Q: What chemical problem does this site on the RsmD family RNA methyltransferase from Comamonadaceae pose for a minibinder?

A: Its largely helical surface mixes greasy side chains with acids and arginines. A binder has to cover the nonpolar parts without burying charged groups unpartnered.

Q: Here is the target: SRVRETLFNWLGQDLTGLRCVDAFAGTGALGLEAASRGAVEVVLVEQDSALLANLSRTVTKLKATGVRVERGDGVAALRQRAGQGFDVVFLDPPFADAQNETLVLSALAAARQAIGVEGLVYLEAPRPWLDDELATLGLQLHRQGKAGAVAFHLLRPLPAQ

And here is the starting binder: DERREEVRREILAQRPDLSPEQMEGLLNAFDKLERRHPNVPSEPLIEILLDAAGFGYLASIAQ

In silico complex, binder last:
Amino acid sequence: SRVRETLFNWLGQDLTGLRCVDAFAGTGALGLEAASRGAVEVVLVEQDSALLANLSRTVTKLKATGVRVERGDGVAALRQRAGQGFDVVFLDPPFADAQNETLVLSALAAARQAIGVEGLVYLEAPRPWLDDELATLGLQLHRQGKAGAVAFHLLRPLPAQ
Amino acid sequence: DERREEVRREILAQRPDLSPEQMEGLLNAFDKLERRHPNVPSEPLIEILLDAAGFGYLASIAQ
Repeated sequence: SRVRETLFNWLGQDLTGLRCVDAFAGTGALGLEAASRGAVEVVLVEQDSALLANLSRTVTKLKATGVRVERGDGVAALRQRAGQGFDVVFLDPPFADAQNETLVLSALAAARQAIGVEGLVYLEAPRPWLDDELATLGLQLHRQGKAGAVAFHLLRPLPAQ
Repeated sequence: DERREEVRREILAQRPDLSPEQMEGLLNAFDKLERRHPNVPSEPLIEILLDAAGFGYLASIAQ
């Protein structure tokens, strides 16, 4: 899609050696794209049994080395990875969940702790998220855009002083 | 005010290790988040801030 094209233009063509978490994996579109571009570790987190079955089948069929499918809540999975220095975290929750500000705040806070100092957080949401609210979570805008009803963001850690 | 002290007690119960400067920074961040997200209950907001307070974040909010 256009949003995915823009995102991966921002991230670059070659993600060799990078470690990624796709916290709300769905079909795995974002995480599997990162893997196809060379990411060495991709965790696809999903709660829905049917989606999990499809993800597992796809990963097995593609023999996608370094891609793991994990059943669970995306926020919890990110919290478990606090301090592990991931390079990219994808936050693309289903539209109804993306309207839940508590969920989005929780996901952003957990993602901030899962990434390293040069890591990035990607967020899709039904409205733009702004620096004033992101800063309190230790994040800042690096890129942003809009396509139809979707606001999408690439975020960086706020610099330590 | 009474609300700020209530939040302070909840943060302190989970993070007794925080310096006074770190605590004030978290309380200021809580105030900002609460104003920006008035429909999010206090307990989740505190948990969100405590998640954010893990690695390196505290230095960025202490300013």

A: Everything that follows, structures and binding effects alike, comes from modeling and awaits experimental testing. Residues I mention numbered up to 63 are the binder's, and higher numbers are the target's. Each candidate is compared with the template, the best design so far.

Q: Can I order L26F+P44A+I48T+D51A without worrying about losing binding?

A: No, binding is predicted to drop. In the template's third helix, P44 rests against target T102, I48 covers L105 and S106, and D51 forms a salt bridge with R79; L26 has no steady contact. The candidate cannot be placed reliably. Losing both nonpolar surface and a charge pair may explain that.

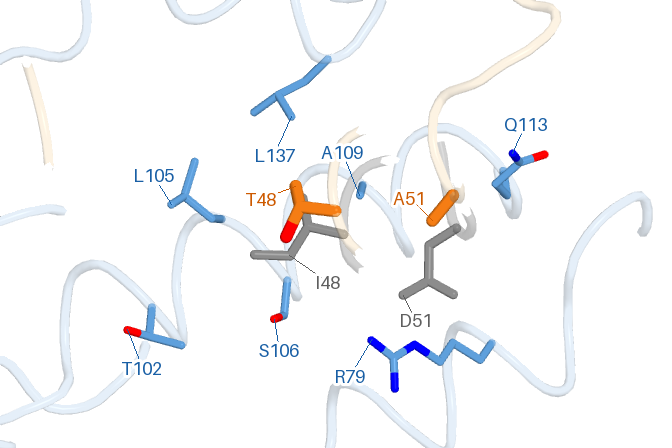
I48T and D51A near target R79, L105 and S106, with old side chains gray, new ones orange and target residues blue. These views use one predicted model apiece and draw its polar contacts as dashes; the text counts only contacts that most of the models share.

Q: How does L33I+D51L compare with the template?

A: It probably matches it in the predictions, so the template stays. Position 33, in helix 2, shifts from target T136 to L105. L51 gives up the salt bridge but lies against R79, A109 and A110, and its backbone hydrogen-bonds to Q113. That charge pair appears replaceable.

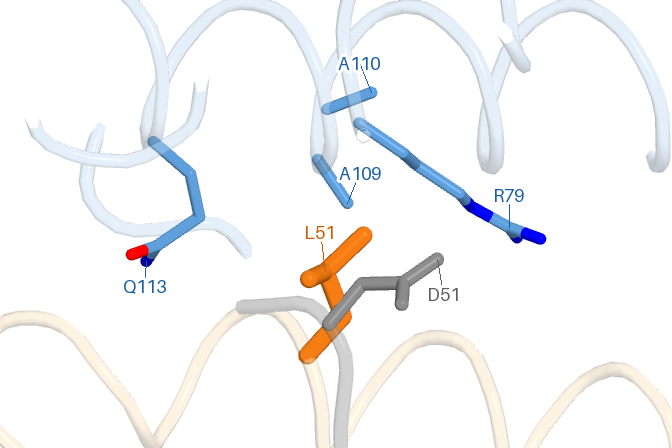
D51L with target R79, A109, A110 and Q113.

Q: Is the interaction likely to be reinforced by V40H+Q63L?

A: No, it is predicted to be badly undermined. V40, in the loop after helix 2, sits against target E101 and T102, while terminal Q63 only grazes Q161. No dependable pose emerges. A larger, polar ring may fit poorly in valine's place, though neither substitution is tested alone.

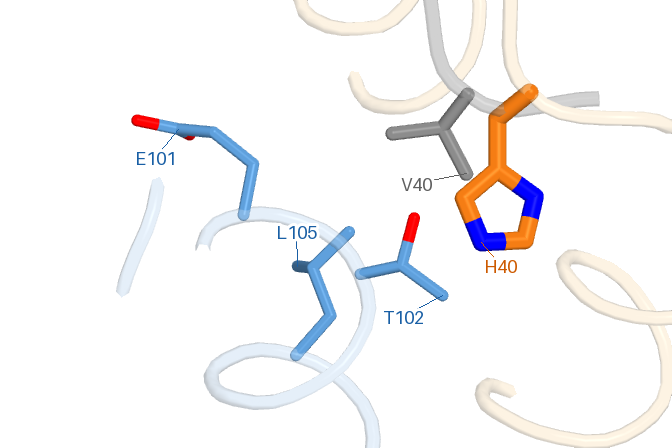
V40H with target E101, T102 and L105.

Q: How does H37R+G54L look for binding?

A: Very poor; modeled binding deteriorates sharply. Loop residue H37 hydrogen-bonds to target E101 and E133 while touching L105 and W129, whereas G54 merely brushes Q113. The candidate's placement is uncertain. Arginine could complement the acids, but perhaps cannot reproduce the compact ring's fit.

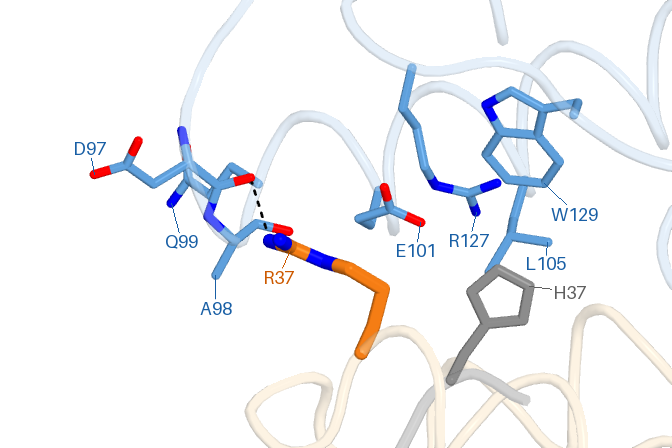
H37R with target E101, L105, R127 and W129.

Q: Can I order L33V+R36Y+I48V+Y57F without losing binding?

A: No, expect weaker binding. The valines shorten side chains that reach target T136, L105 and S106. Tyrosine cannot keep R36's salt bridges to D132 and E133, and phenylalanine lacks the hydroxyl with which Y57 can hydrogen-bond to the T136 backbone. With no trustworthy pose, these costs cannot be separated.

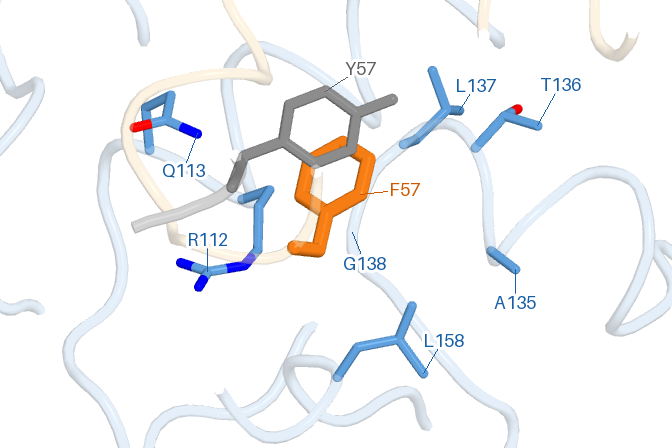
Y57F, laid onto the earlier design's pose, near target T136, L137 and G138.

Q: Evaluate H37N+V40L+P41L+Y57H against the template.

A: It is predicted to underperform by a wide margin. The loop after helix 2, which meets target E101, T102 and L105, changes extensively, and Y57 no longer offers its ring to T136, L137 and G138. The model settles on no clear arrangement. Disturbing that loop is a plausible cause.

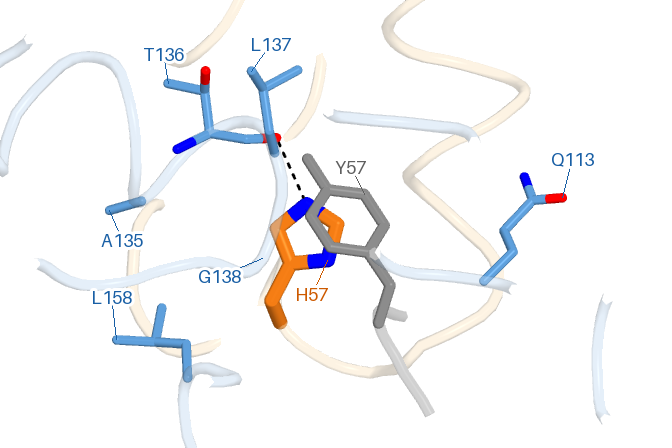
Y57H with target T136, L137 and G138.

Q: Would L33V+R36Q+V40I+Q63H reinforce the interaction?

A: No, the predictions have it weakened. Glutamine removes the charge facing target D132 and E133, valine shortens the reach toward T136, and isoleucine adds bulk beside E101 and T102. Position 63 had little contact to lose. The pose is too doubtful to single out a cause.

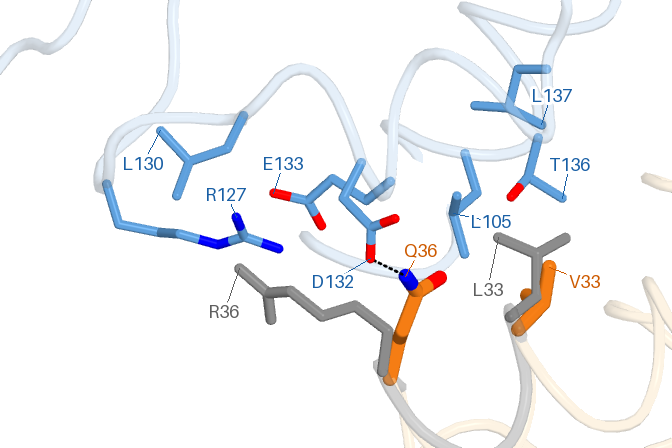
R36Q and L33V near target D132, E133 and T136.

Q: How does H37N+I48E look?

A: Very poor, with a large predicted loss and no reliable pose. Asparagine can hydrogen-bond but lacks the ring H37 sets against target L105 and W129. Glutamate brings a charge to where I48 covers L105. Both plausibly spoil the same nonpolar patch.

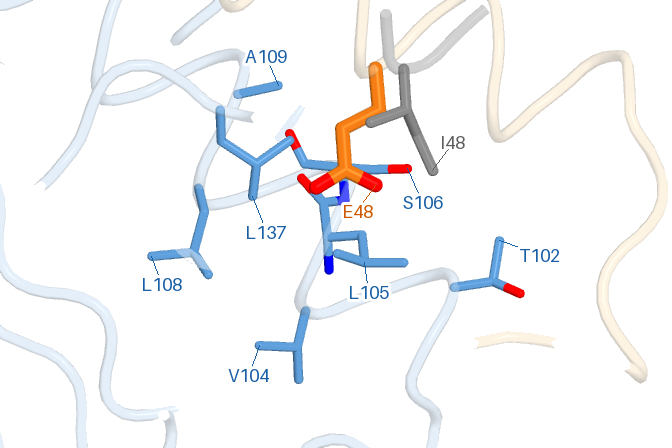
I48E, laid onto the earlier design's pose, near target L105, S106 and A109.

Q: Can I order R36H+Y57Q without losing binding?

A: Yes, predicted binding improves, and this becomes the template. H36 trades the salt bridges for a hydrogen bond to target D132 and lies along L130, D132 and E133. It may also relieve repulsion from target R127. Q57 holds no steady contact. Elsewhere, A29 reaches T136 and L33 reaches E133, while V40 and P44 lose contacts, so the gain may reflect a slight reseating.

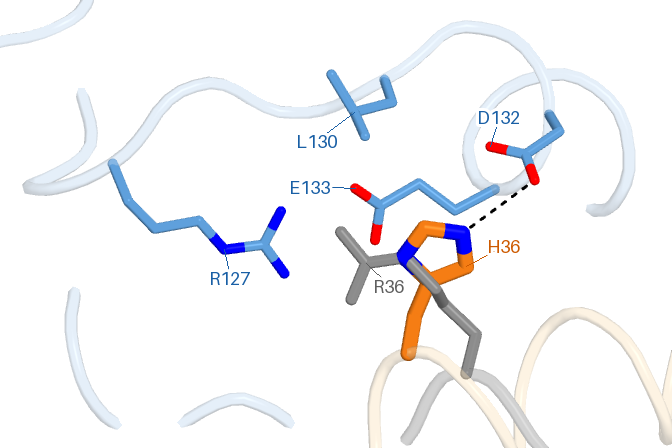
R36H with target R127, L130, D132 and E133.

Q: How does K32I+I61L compare with that template?

A: It is expected to outperform it, and both substitutions carry forward. In helix 2, K32 touched only target T136, while I32 also meets D132. In helix 4, L61 just skims A135 and T136, where isoleucine had no steady contact. A compact nonpolar side chain may fit better than flexible lysine, though the credit cannot be divided.

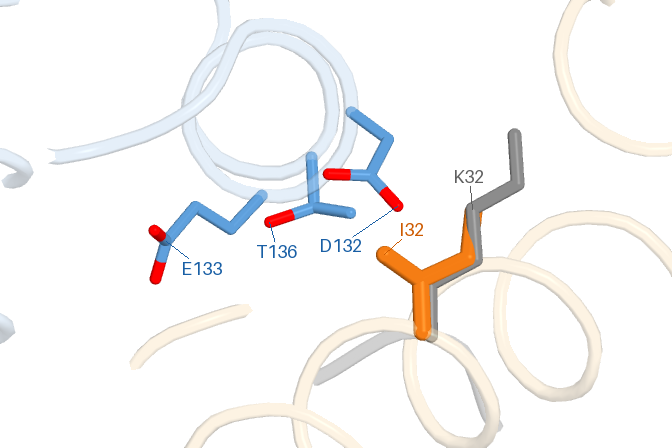
K32I with target D132, E133 and T136.

Q: Is the interaction likely to be reinforced by A29L+A52T?

A: No, it is severely undermined in the model. Position 29 still meets target T136, and position 52 still meets L137, but the larger side chains find no new partners. Meanwhile L33 loses E133 and L49 loses T136. The extra bulk may hold the helices away from the target.

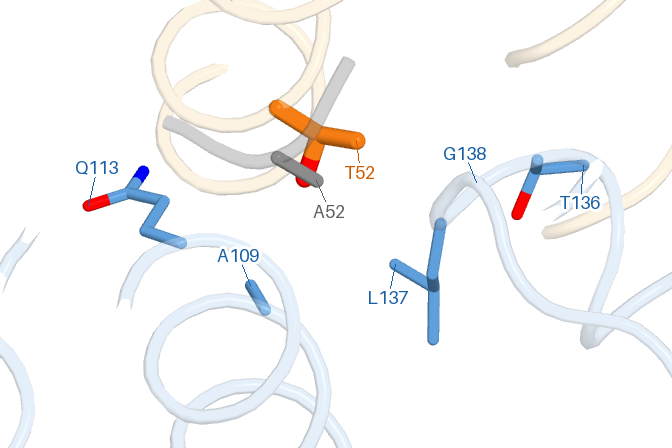
A52T with target A109, T136 and L137.

Q: How does L49F+Q57H look for binding?

A: Poor; computed binding deteriorates. F49 keeps leucine's contact with target T136, and H57 settles against G138, where glutamine only grazed R112, G138 and L158. However, helix 2 loses the A29 contact with T136, the L33 contact with E133 and a salt bridge from R35 to D132. The rings may displace it.

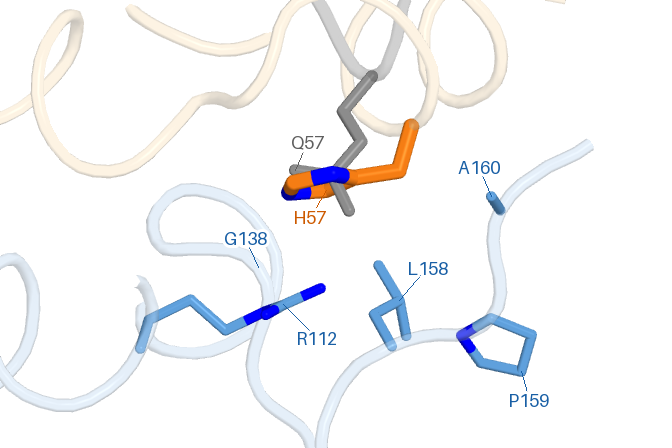
Q57H with target R112, G138 and L158.

Q: Can I order L33N+L61V without losing binding?

A: Yes, binding should improve by the model's estimate, making this the template. Leucine 33 lay against target E133 and T136; asparagine instead hydrogen-bonds to T136, whose hydroxyl suits an amide partner. V61 has no steady contact. V40 gains E101 and L105, and I48 gains S106, perhaps helping offset the loss of L49's contact with T136 and D51's salt bridge with R79.

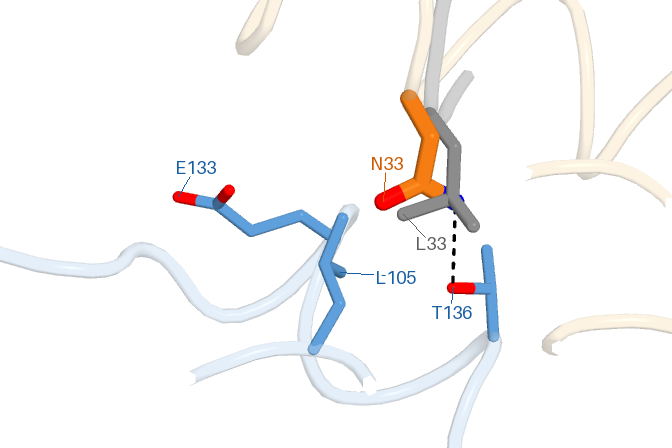
L33N with target L105, E133 and T136.

Q: Evaluate I32V+H36R against the template.

A: It probably underperforms, according to the predictions. V32 keeps target D132 and T136 but no longer reaches E133. R36 still lies along L130 and E133, and replaces histidine's hydrogen bond and close fit to D132 with a salt bridge. The shorter valine may be the cost, but this pair cannot establish that.

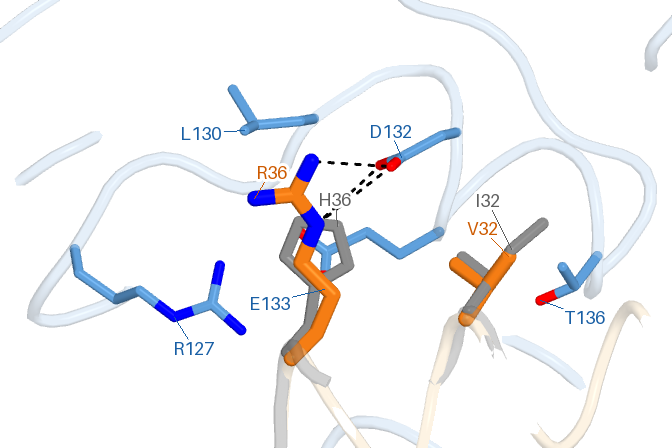
H36R and I32V with target L130, D132, E133 and T136.

Q: Would N33K+P44G reinforce the interaction?

A: No, a steep loss is predicted, and the pose becomes unreliable. Lysine puts a long, charged chain where N33 hydrogen-bonds to target T136. P44 only brushes T102 in this template, but glycine could loosen helix 3. Either might be responsible.

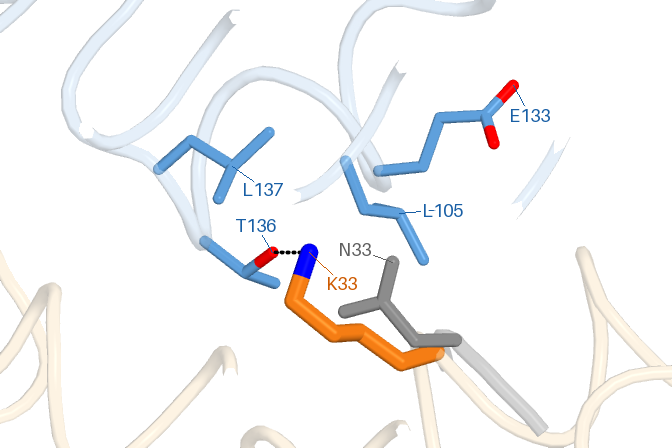
N33K with target L105, E133 and T136.

Q: How does H36R+G54P+G56A+V61L look?

A: Promising: predicted binding improves, and this becomes the template. R36 again exchanges a hydrogen bond for a salt bridge with target D132. A56 and L61 both reach T136, where their predecessors had no steady contact. P54 has no steady partner, but replacing glycines may stiffen this stretch. F55 gains R112, and Q57 meets Q161 and hydrogen-bonds to the P159 backbone. Since H36R appears in both a loss and a gain, the accompanying substitutions seem to decide the result.

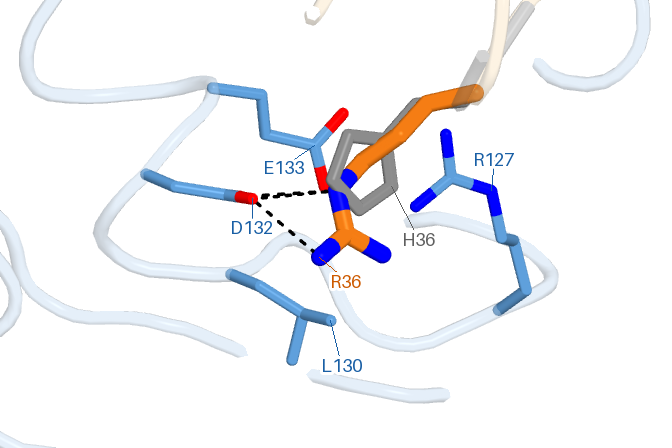
H36R with target R127, L130, D132 and E133.

Q: Can I order D51T+S60L without losing binding?

A: Yes, modeled binding holds steady, so the template is unchanged. T51 rests against target Q113 in place of D51's backbone hydrogen bond to it. L60, in helix 4, just grazes Q161, where serine had no steady contact. These look like minor exchanges at the interface's edge.

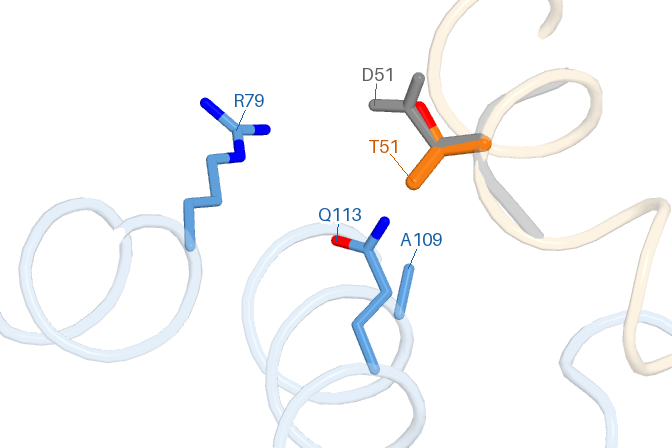
D51T with target R79, A109 and Q113.

Q: Which design comes out best overall?

A: The current template, which differs from the start by K32I+L33N+G54P+G56A+Y57Q+I61L. It is predicted to bind far better, with a confidently modeled interface.

Its sequence is: DERREEVRREILAQRPDLSPEQMEGLLNAFDINERRHPNVPSEPLIEILLDAAPFAQLASLAQ

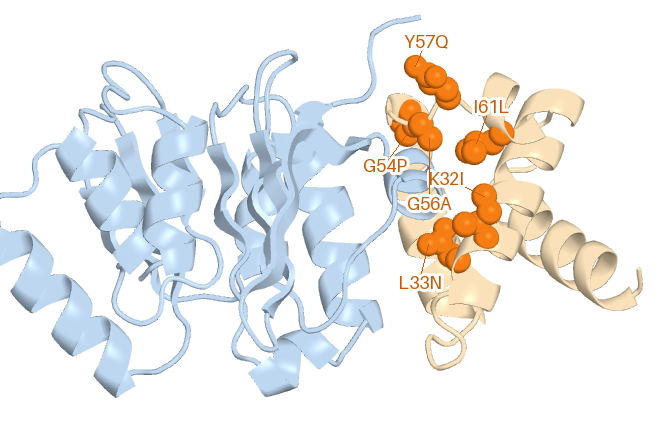
The whole final complex, with the target pale blue, the binder pale orange and side chains that differ from the start as orange spheres.

Q: What does this target want from a binder?

A: The predictions favor histidine at 37, hydrogen-bonding to target E101, R127 and E133 while covering L105 and W129. Beside it, they favor nonpolar V40, P44 and I48 over T102, L105 and S106. Every candidate altering one of these binder positions loses a reliable pose, though always alongside other substitutions.

Along helix 2, they favor isoleucine at 32 against target D132 and E133, asparagine at 33 to hydrogen-bond with T136, and arginine or histidine at 36 facing D132. A56 and L61 add nonpolar cover around T136, F55 lies against R112 and Q113, and Q57 offers an amide to the P159 backbone. Position 51 is tolerant, and its salt bridge appears dispensable.

The predictions argue against enlarging A29 and A52 together, pairing rings at 49 and 57, or combining lysine at 33 with glycine at 44. They also discourage disturbing the loop around H37 or bringing a charge to position 48, over target L105.